# An antibody Fv against a helix-turn-helix protein

A lone tyrosine stood among the leucines and isoleucines of this site on a helix-turn-helix domain-containing protein, with acidic residues along one stretch and glutamines along another.

Target sequence: MEIISISVKVFDTLAKRVEDIEEKAERLYRRQEDLGLKKWLDNQDVCEILDITKRTLQSYREKGLLPYSRIEHKIRYKQEDVQKLLQSSAHQSKKM

Starting Fv: VH: EVQLVQSGAEVKKPGASVKVSCKASGYTLQSRMIHWVRQAPGQGLEWIGGIHSLYGLRVYRRKFQGRVTMTADTSTSTVYMELSSLRSEDTAVYYCARQSRHRYLDVWGQGTLVTVSS VL: DVQVTQSPSSLSASVGDRVTITCRSSQSLLELFGSYDFSWYLHKPGKAPQLLIYETSKRASGVPDRFSGSGSGTDFTLTISSLQPEDFATYYCMQSFLVYSQFGQGTKVEIK

This is the structural model for those sequences.
Amino acid sequence: MEIISISVKVFDTLAKRVEDIEEKAERLYRRQEDLGLKKWLDNQDVCEILDITKRTLQSYREKGLLPYSRIEHKIRYKQEDVQKLLQSSAHQSKKM
Amino acid sequence: EVQLVQSGAEVKKPGASVKVSCKASGYTLQSRMIHWVRQAPGQGLEWIGGIHSLYGLRVYRRKFQGRVTMTADTSTSTVYMELSSLRSEDTAVYYCARQSRHRYLDVWGQGTLVTVSS
Amino acid sequence: DVQVTQSPSSLSASVGDRVTITCRSSQSLLELFGSYDFSWYLHKPGKAPQLLIYETSKRASGVPDRFSGSGSGTDFTLTISSLQPEDFATYYCMQSFLVYSQFGQGTKVEIK
């Protein structure tokens, strides 16, 4: 499943339009959690994985480095997107 | 006492695959990433990649993407690194190492010599 | 890829000498990722690498105080204030960001 990368501004605009989809997604998320498959991560999970502060994680959201979704007023991160960020970090060899 | 114990030395032909194991004891495998590092004869240490078994996360250096697979078996507290399409330049000592909470490698396995020769 | 250059590649020294080894990162990891870690390892033939310094300047448990680390930005150093017989080894710096790790080329410290 592909989650479109969304800035905070874009996410807020889309929230109402996808309300029905959000309810269905939440039911599927709970079902995955019951099966022991953790596909959605919260701020604490991501901070532990990346060994960063919540302040730095906020910076990643603002810079668009890590896609996120707002589900039931909580920020959530897809495990696949965290995996992608980890893998792409090795590509930061370009000069600025 | 925290320990990482690796499988024994291996001799492989070019084109084959090798799977090296790294068994953790003295801590919960899922609580820390395990990294793989190698040293070819006459060369320095080269980071290959890492695996976080709690979250199912894997990161590979670009050079090894497509040839390396890291897996974990939490029931035996063991991680594995499989390197495929072996070449003579893959001859090296392969180490597993545990990441501390602050991104340094605090515990190392004893090393596994992998020799690739015809 | 962000690169680390370690120098010198080798050096000869006598017991009691002061030894300085440097690593330079091609880019500031703090500016790129908002965090990073820099560590030093000792490696002797036939043995696993051993952590010496973490977080740029902190000594690992059991590491003598003759070893010190310093640095900031892109430049980092390991200093051995008075070289001892057991210090002849190859030394590696490692920079880490997120979970990605990268070693310097190594510095072999040999008996003069």
């Amino acid at each position: 499943m592909e989650i479109i990368s969304i800035s905070v501004k874009v996410f807020d605009t889309l929230a109402k339009r996808v309300e029905d989809i959000e309810e269905k997604a939440e039911r599927l998320y709970r079902r995955q959690e019951d099966l022991g498959l953790k596909k959605w991560l919260d701020n604490q999970d991501v901070c532990e994985i990346l060994d960063i502060t919540k302040r730095t994680l906020q910076s990643y959201r603002e810079k668009g480095l890590l896609p996120y979704s707002r589900i039931e007023h909580k920020i959530r991160y897809k495990q696949e997107d965290v995996q992608k960020l980890l893998q792409s970090s090795a590509h930061q060899s370009k000069k600025m | 006492e925290v320990q990482l114990v690796q499988s024994g030395a291996e001799v492989k032909k070019p084109g084959a695959s090798v799977k090296v194991s790294c068994k953790a004891s003295g801590y919960t495998l899922q609580s820390r990433m395990i990294h793989w590092v190698r040293q070819a004869p006459g060369q320095g240490l080269e980071w290959i990649g890492g695996i976080h078994s709690l979250y199912g996360l894997r990161v590979y250096r670009r050079k090894f993407q497509g040839r390396v697979t890291m897996t974990a078996d939490t029931s035996t507290s063991t991680v594995y690194m499989e390197l495929s399409s072996l070449r003579s330049e893959d001859t090296a000592v392969y180490y597993c190492a545990r990441q501390s909470r602050h991104r340094y490698l605090d515990v190392w396995g004893q090393g596994t010599l992998v020799t690739v020769s015809s | 890829d962000v690169q680390v250059t370690q120098s010198p590649s080798s050096l000869s020294a006598s017991v009691g000498d002061r030894v300085t080894i440097t690593c330079r990162s091609s880019q500031s990891l703090l500016e790129l990722f908002g965090s990073y870690d820099f560590s030093w390892y000792l490696h002797k033939p036939g043995k696993a690498p051993q952590l010496l310094i973490y977080e740029t300047s902190k000594r690992a448990s059991g590491v003598p105080d003759r070893f010190s680390g310093s640095g900031s930005g892109t430049d980092f150093t390991l200093t051995i204030s008075s070289l001892q017989p057991e210090d002849f080894a190859t030394y590696y710096c490692m920079q880490s960001f997120l979970v990605y790790s990268q070693f310097g080329q190594g510095t072999k410290v040999e008996i003069k």

All structures and binding outcomes here were computed predictions, and none was measured. Numbering runs sequentially along each chain, with the Fv's residues marked VH or VL. Each mutant was made from and compared with the parent, the best design at that point, and its edits were kept only where stated.

## CDR-H2 and the target helices

The first mutant changed VH L to I at position 57, where the leucine had rested against target I49, Q79, Q83 and L86. It was expected to enhance affinity and became the parent. Isoleucine kept all but Q79, while VH Y55 reached target E48 and VL L98 reached target L86. The β-branched side chain may have seated the loop better.

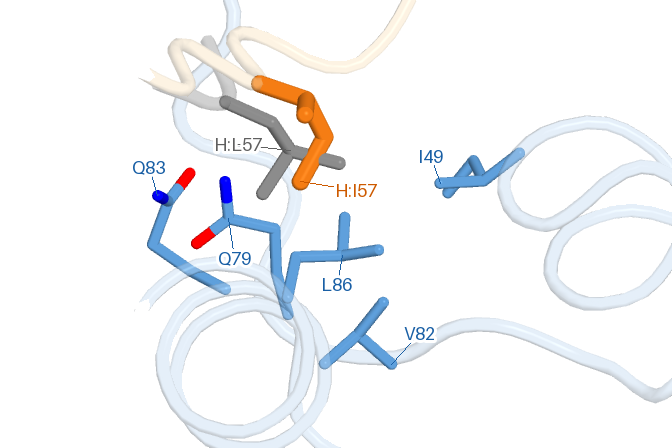
VH L to I at position 57, with the old side chain gray, the new one orange, and target I49, Q79, V82, Q83 and L86 blue. Only one of the repeated predictions is pictured each time, with dashes for its possible hydrogen bonds; the text counts only contacts that most of the models share.

Two VH edits came together, Y to R at position 55 and V to S at position 59. The tyrosine had lain against target L41, D45, E48 and I49, hydrogen bonding to D45 and, through backbone, to Q79; the valine had touched target L86. Predicted affinity fell sharply. No reliable pose emerged, so lost hydrophobic packing was only a plausible explanation, and neither edit could be singled out.

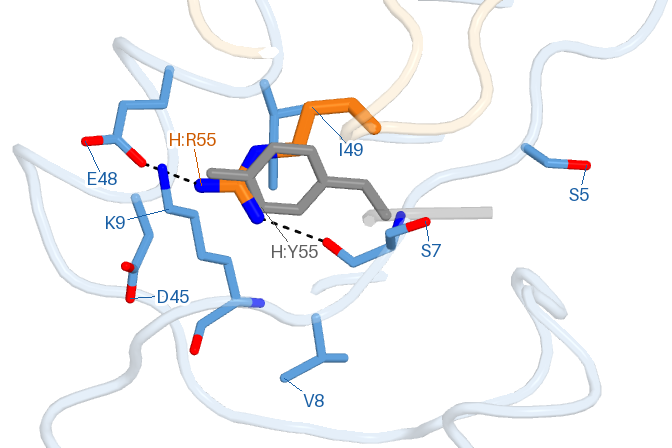
VH Y to R at position 55, shown with target residues including D45, E48 and I49.

VH G to T at position 56 replaced a glycine that made a backbone hydrogen bond to target Q79. Expected affinity was essentially unchanged. That bond survived, presumably because it needed no particular side chain, and VH R62 gained one to target H91.

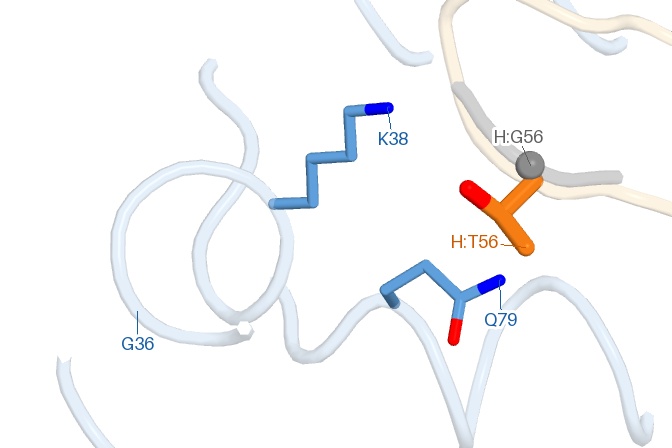
VH G to T at position 56, with target G36, K38 and Q79.

The edit of VH H to N at position 52 removed a ring that only grazed target E48. This was expected to reduce affinity. Asparagine just brushed target I49, and VH Y55 lost its packing against E48, suggesting that the histidine had helped support its own loop.

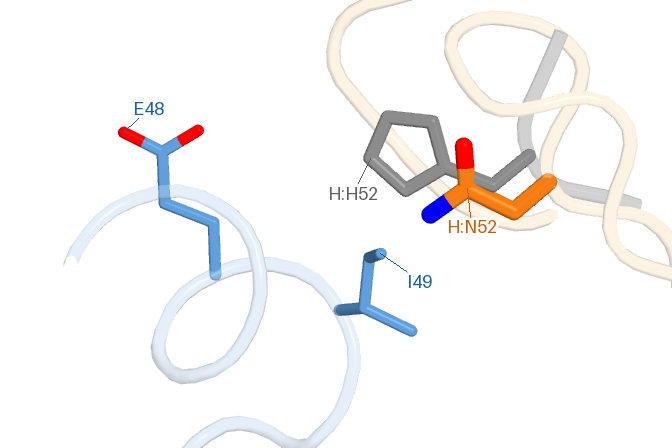
VH H to N at position 52, with target E48 and I49.

VH G to H at position 56 revisited the glycine bonded to target Q79. Predicted affinity stayed about level. Histidine kept the bond and reached target L37, while VL L98 picked up target L50, but these additions apparently counted for little.

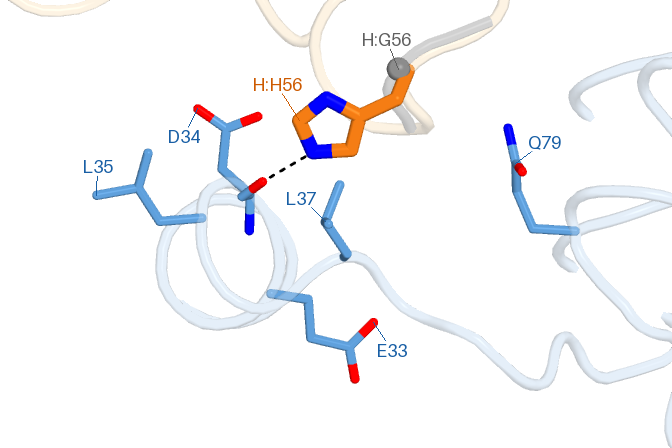
VH G to H at position 56, with target E33, D34, L35, L37 and Q79.

## The surface from target D45 to Y60

One mutant combined VH Y to F at position 55 with VL L to V at position 98. The tyrosine had hydrogen bonded to target D45, and the leucine had touched target Y60 and L86. The pair was expected to reduce affinity greatly. Phenylalanine lost the D45 bond and the contact with target L41, while valine traded Y60 for target L50. The missing hydroxyl, the shorter aliphatic reach or both could have been responsible.

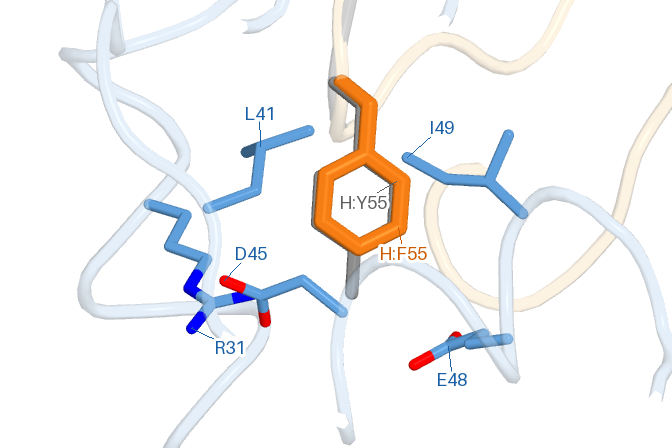
VH Y to F at position 55, with target R31, L41, D45, E48 and I49.

VL S to R at position 35 lengthened a residue in glancing contact with target D51 and I52. No appreciable change in affinity was predicted. Arginine did form a salt bridge with D51, but the cost of desolvating and ordering it may have cancelled the benefit.

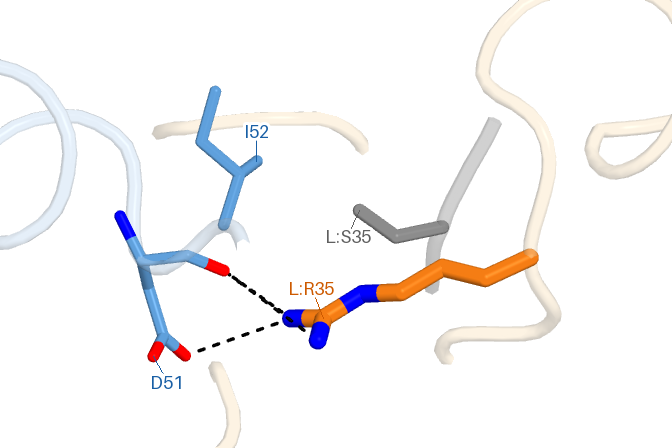
VL S to R at position 35, with target D51 and I52.

## CDR-H1 opposite target I49

Next came VH M to W at position 33, where methionine had made no consistent contact with the target. The edit was expected to enhance affinity and was carried forward. Tryptophan hydrogen bonded to the backbone of target I49 and leaned on L86, while VH I57 exchanged L86 for target Q79 and VH G56 lost its backbone bond. The indole, both a donor and a broad nonpolar surface, probably helped by bridging two target helices.

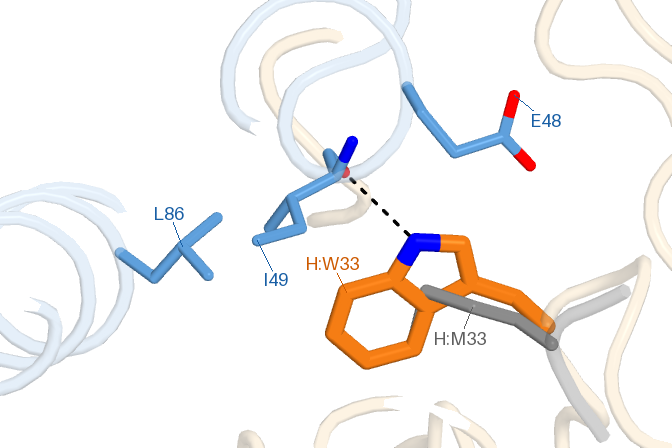
VH M to W at position 33, with target E48, I49 and L86.

VH W to L at position 33 then replaced that link between target I49 and L86. Predicted affinity dropped. Leucine scarcely reached I49, and although CDR-H2 recovered some contacts, VL F97 and L98 let go of target S89 and Y60, respectively. Like methionine, leucine lacked the ring and the donor, so hydrophobicity alone seemed insufficient.

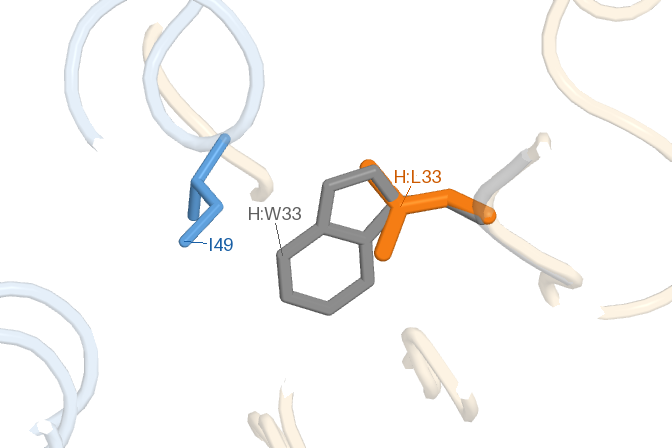
VH W to L at position 33, with target I49.

## The VL loops and their VH neighbours

With VL Y to L at position 100, the outgoing tyrosine had touched target A90 and hydrogen bonded to Q92. Affinity was expected to hold steady. Leucine retained only the A90 contact, which suggested that the bond was dispensable.

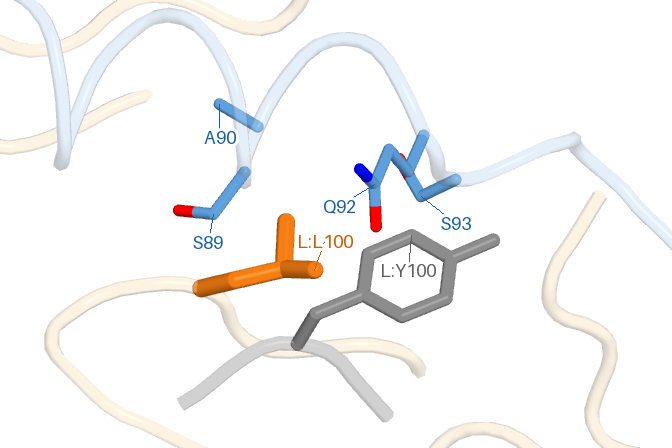
VL Y to L at position 100, with target S89, A90, Q92 and S93.

VL F to D at position 33 altered a residue that lay against target S89 and M96 and made a backbone hydrogen bond to Y60. The mutant roughly matched the parent in predicted affinity. Aspartate gave up those contacts and merely skimmed target T56; the structure did not explain why this cost so little.

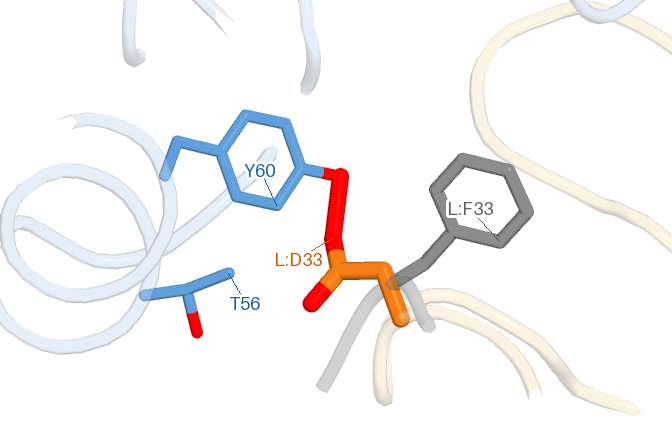
VL F to D at position 33, with target T56 and Y60.

In CDR-H3, VH H to F at position 102 replaced a histidine with a backbone hydrogen bond to target D51. This was expected to leave affinity much as it was. Phenylalanine preserved the bond, which apparently did not depend on the type of ring.

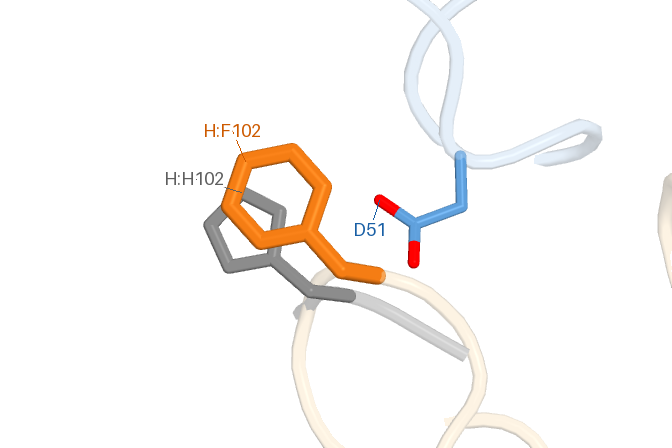
VH H to F at position 102, with target D51.

VH S to Y at position 31 was paired with VL L to N at position 98. The serine had brushed target E48, while the leucine had nestled among target L50, Y60, L85 and S89. A large reduction in affinity was predicted. Tyrosine still only brushed E48; asparagine stayed against Y60 and hydrogen bonded to it and S89, but lost L50 and L85. An amide was probably a poor fit among those leucines, though the edits were not separated.

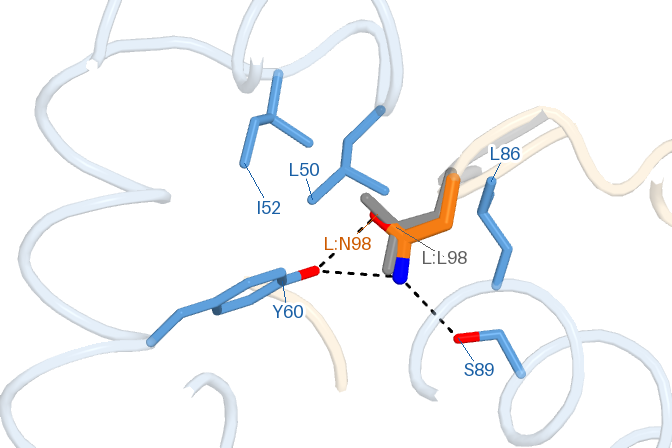
VL L to N at position 98, with target L50, I52, Y60, L86 and S89.

Another mutant joined VH Y to F at position 55 with VL L to D at position 98, changing both the partner of target D45 and the leucine beside target Y60. It was expected to reduce affinity severely. No pose could be trusted, but burying a carboxylate among leucines would probably be costly, and losing the hydroxyl may have added to that.

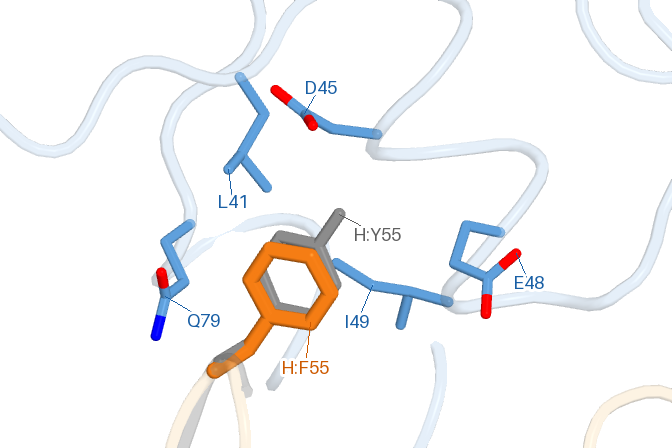
VH Y to F at position 55, overlaid on the parent's pose, with target L41, D45, E48, I49 and Q79.

## Target Q83 to Q87 and the acidic edge

VH V to M at position 59 came with VH R to H at position 101. The valine had contacted target L86, and the arginine had formed a salt bridge with target E48. Predicted affinity hardly moved. Methionine kept L86, while histidine lost the bridge and only grazed target D51. A new hydrogen bond from VH H52 to E48 may have compensated.

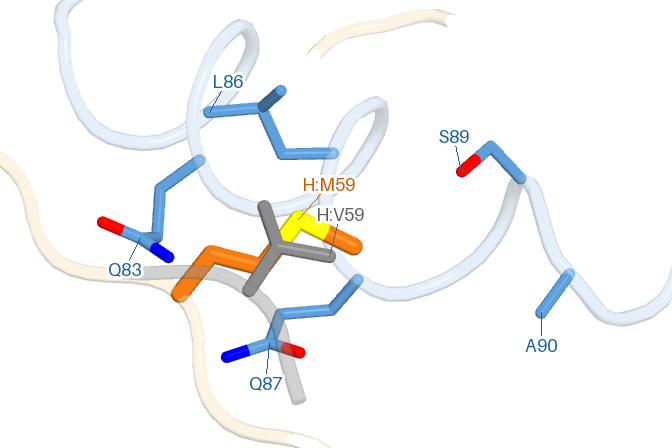
VH V to M at position 59, with target Q83, L86, Q87, S89 and A90.

VH R to Y at position 58 was then combined with the same VH R to H at position 101. The first arginine had made a backbone hydrogen bond to target Q83, and the second had paired with target E48. Together the edits were expected to enhance affinity, and both entered the parent. Tyrosine kept the Q83 bond, settled against that glutamine and added a backbone bond to target Q87. The histidine again grazed target D51, and VH R62 hydrogen bonded to target H91. A closer fit along this helix was a plausible cause, although neither edit was tested alone.

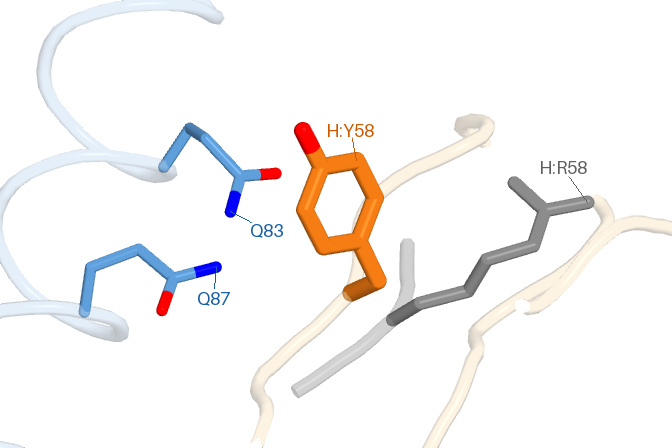
VH R to Y at position 58, with target Q83 and Q87.

## The patches around target Y60 and I49

Two VL edits followed, L to Y at position 32 and L to Y at position 98. The former leucine had no lasting target contact; the latter had touched target L50, Y60, L85 and S89. Expected affinity declined. VL Y32 hardly reached target Q92, while VL Y98 added target I52, L86 and a hydrogen bond to Y60 but lost L85. VL V99 came off L86, and VH R103 lost its bond to the L50 backbone, so the larger ring may have displaced its neighbours.

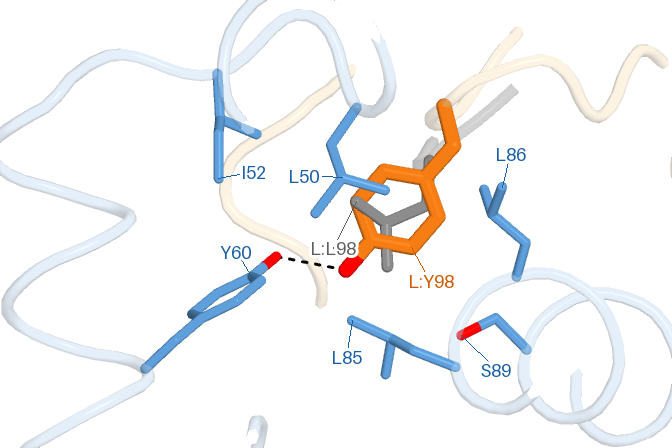
VL L to Y at position 98, with target L50, I52, Y60, L85, L86 and S89.

VH Y to N at position 55 was made alongside VL S to D at position 28. The tyrosine had covered target L41, D45 and I49, whereas the serine had no regular partner. This mutant was expected to reduce affinity. The pose shifted, asparagine kept only the backbone bond to target Q79, and aspartate remained unengaged. Loss of the phenol ring seemed the likelier cause, though it was not isolated.

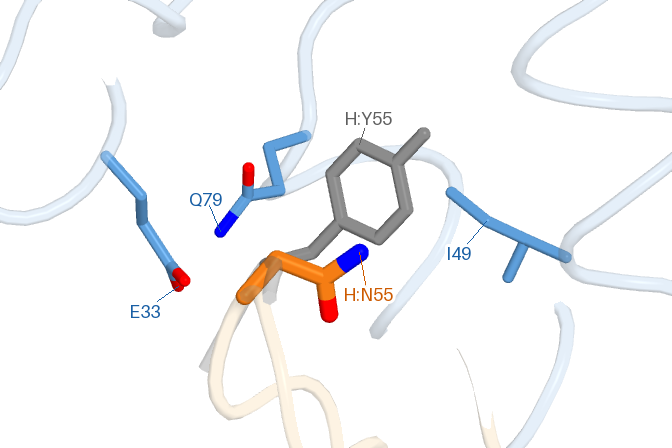
VH Y to N at position 55, with target E33, I49 and Q79.

## The whole interface

The best design carried four VH edits: M to W at position 33, L to I at position 57, R to Y at position 58 and R to H at position 101. Together they were expected to enhance affinity greatly over the starting Fv, with moderate confidence in the modelled interface.

Final Fv: VH: EVQLVQSGAEVKKPGASVKVSCKASGYTLQSRWIHWVRQAPGQGLEWIGGIHSLYGIYVYRRKFQGRVTMTADTSTSTVYMELSSLRSEDTAVYYCARQSHHRYLDVWGQGTLVTVSS VL: DVQVTQSPSSLSASVGDRVTITCRSSQSLLELFGSYDFSWYLHKPGKAPQLLIYETSKRASGVPDRFSGSGSGTDFTLTISSLQPEDFATYYCMQSFLVYSQFGQGTKVEIK

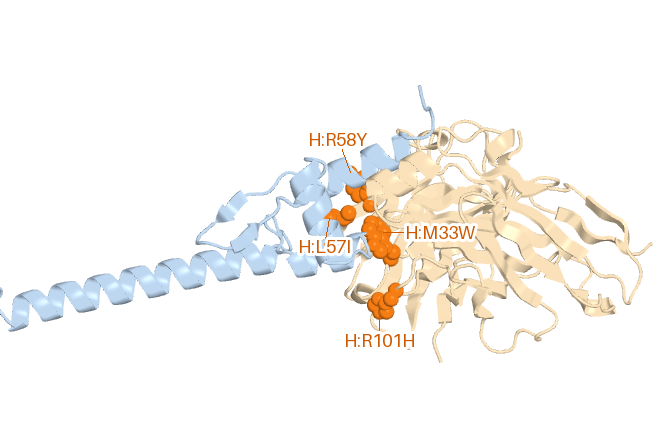
The final complex, with the target pale blue, the Fv pale orange and side chains that differ from the start as orange spheres.

The predictions favored a binder that covered the target's aliphatic patch and hydrogen bonded around its rim. In VH, that meant tryptophan at 33 spanning target I49 and L86, tyrosine at 55 bonded to target D45, and isoleucine at 57 against I49. Tyrosine at VH 58, along target Q83, was favored in company with histidine at VH 101. In VL, leucine at 98 appeared to suit the hollow formed by target L50, Y60, L85 and S89.

The predictions argued against aliphatic residues at VH 33 and asparagine at VH 52. They also disfavored every mutant that replaced VH Y55 or made VL L98 smaller, bulkier, polar or charged, although those edits always came in pairs. VH 56 and 102 and VL 33, 35 and 100 tolerated the substitutions tried, and an added salt bridge to target D51 brought no predicted gain.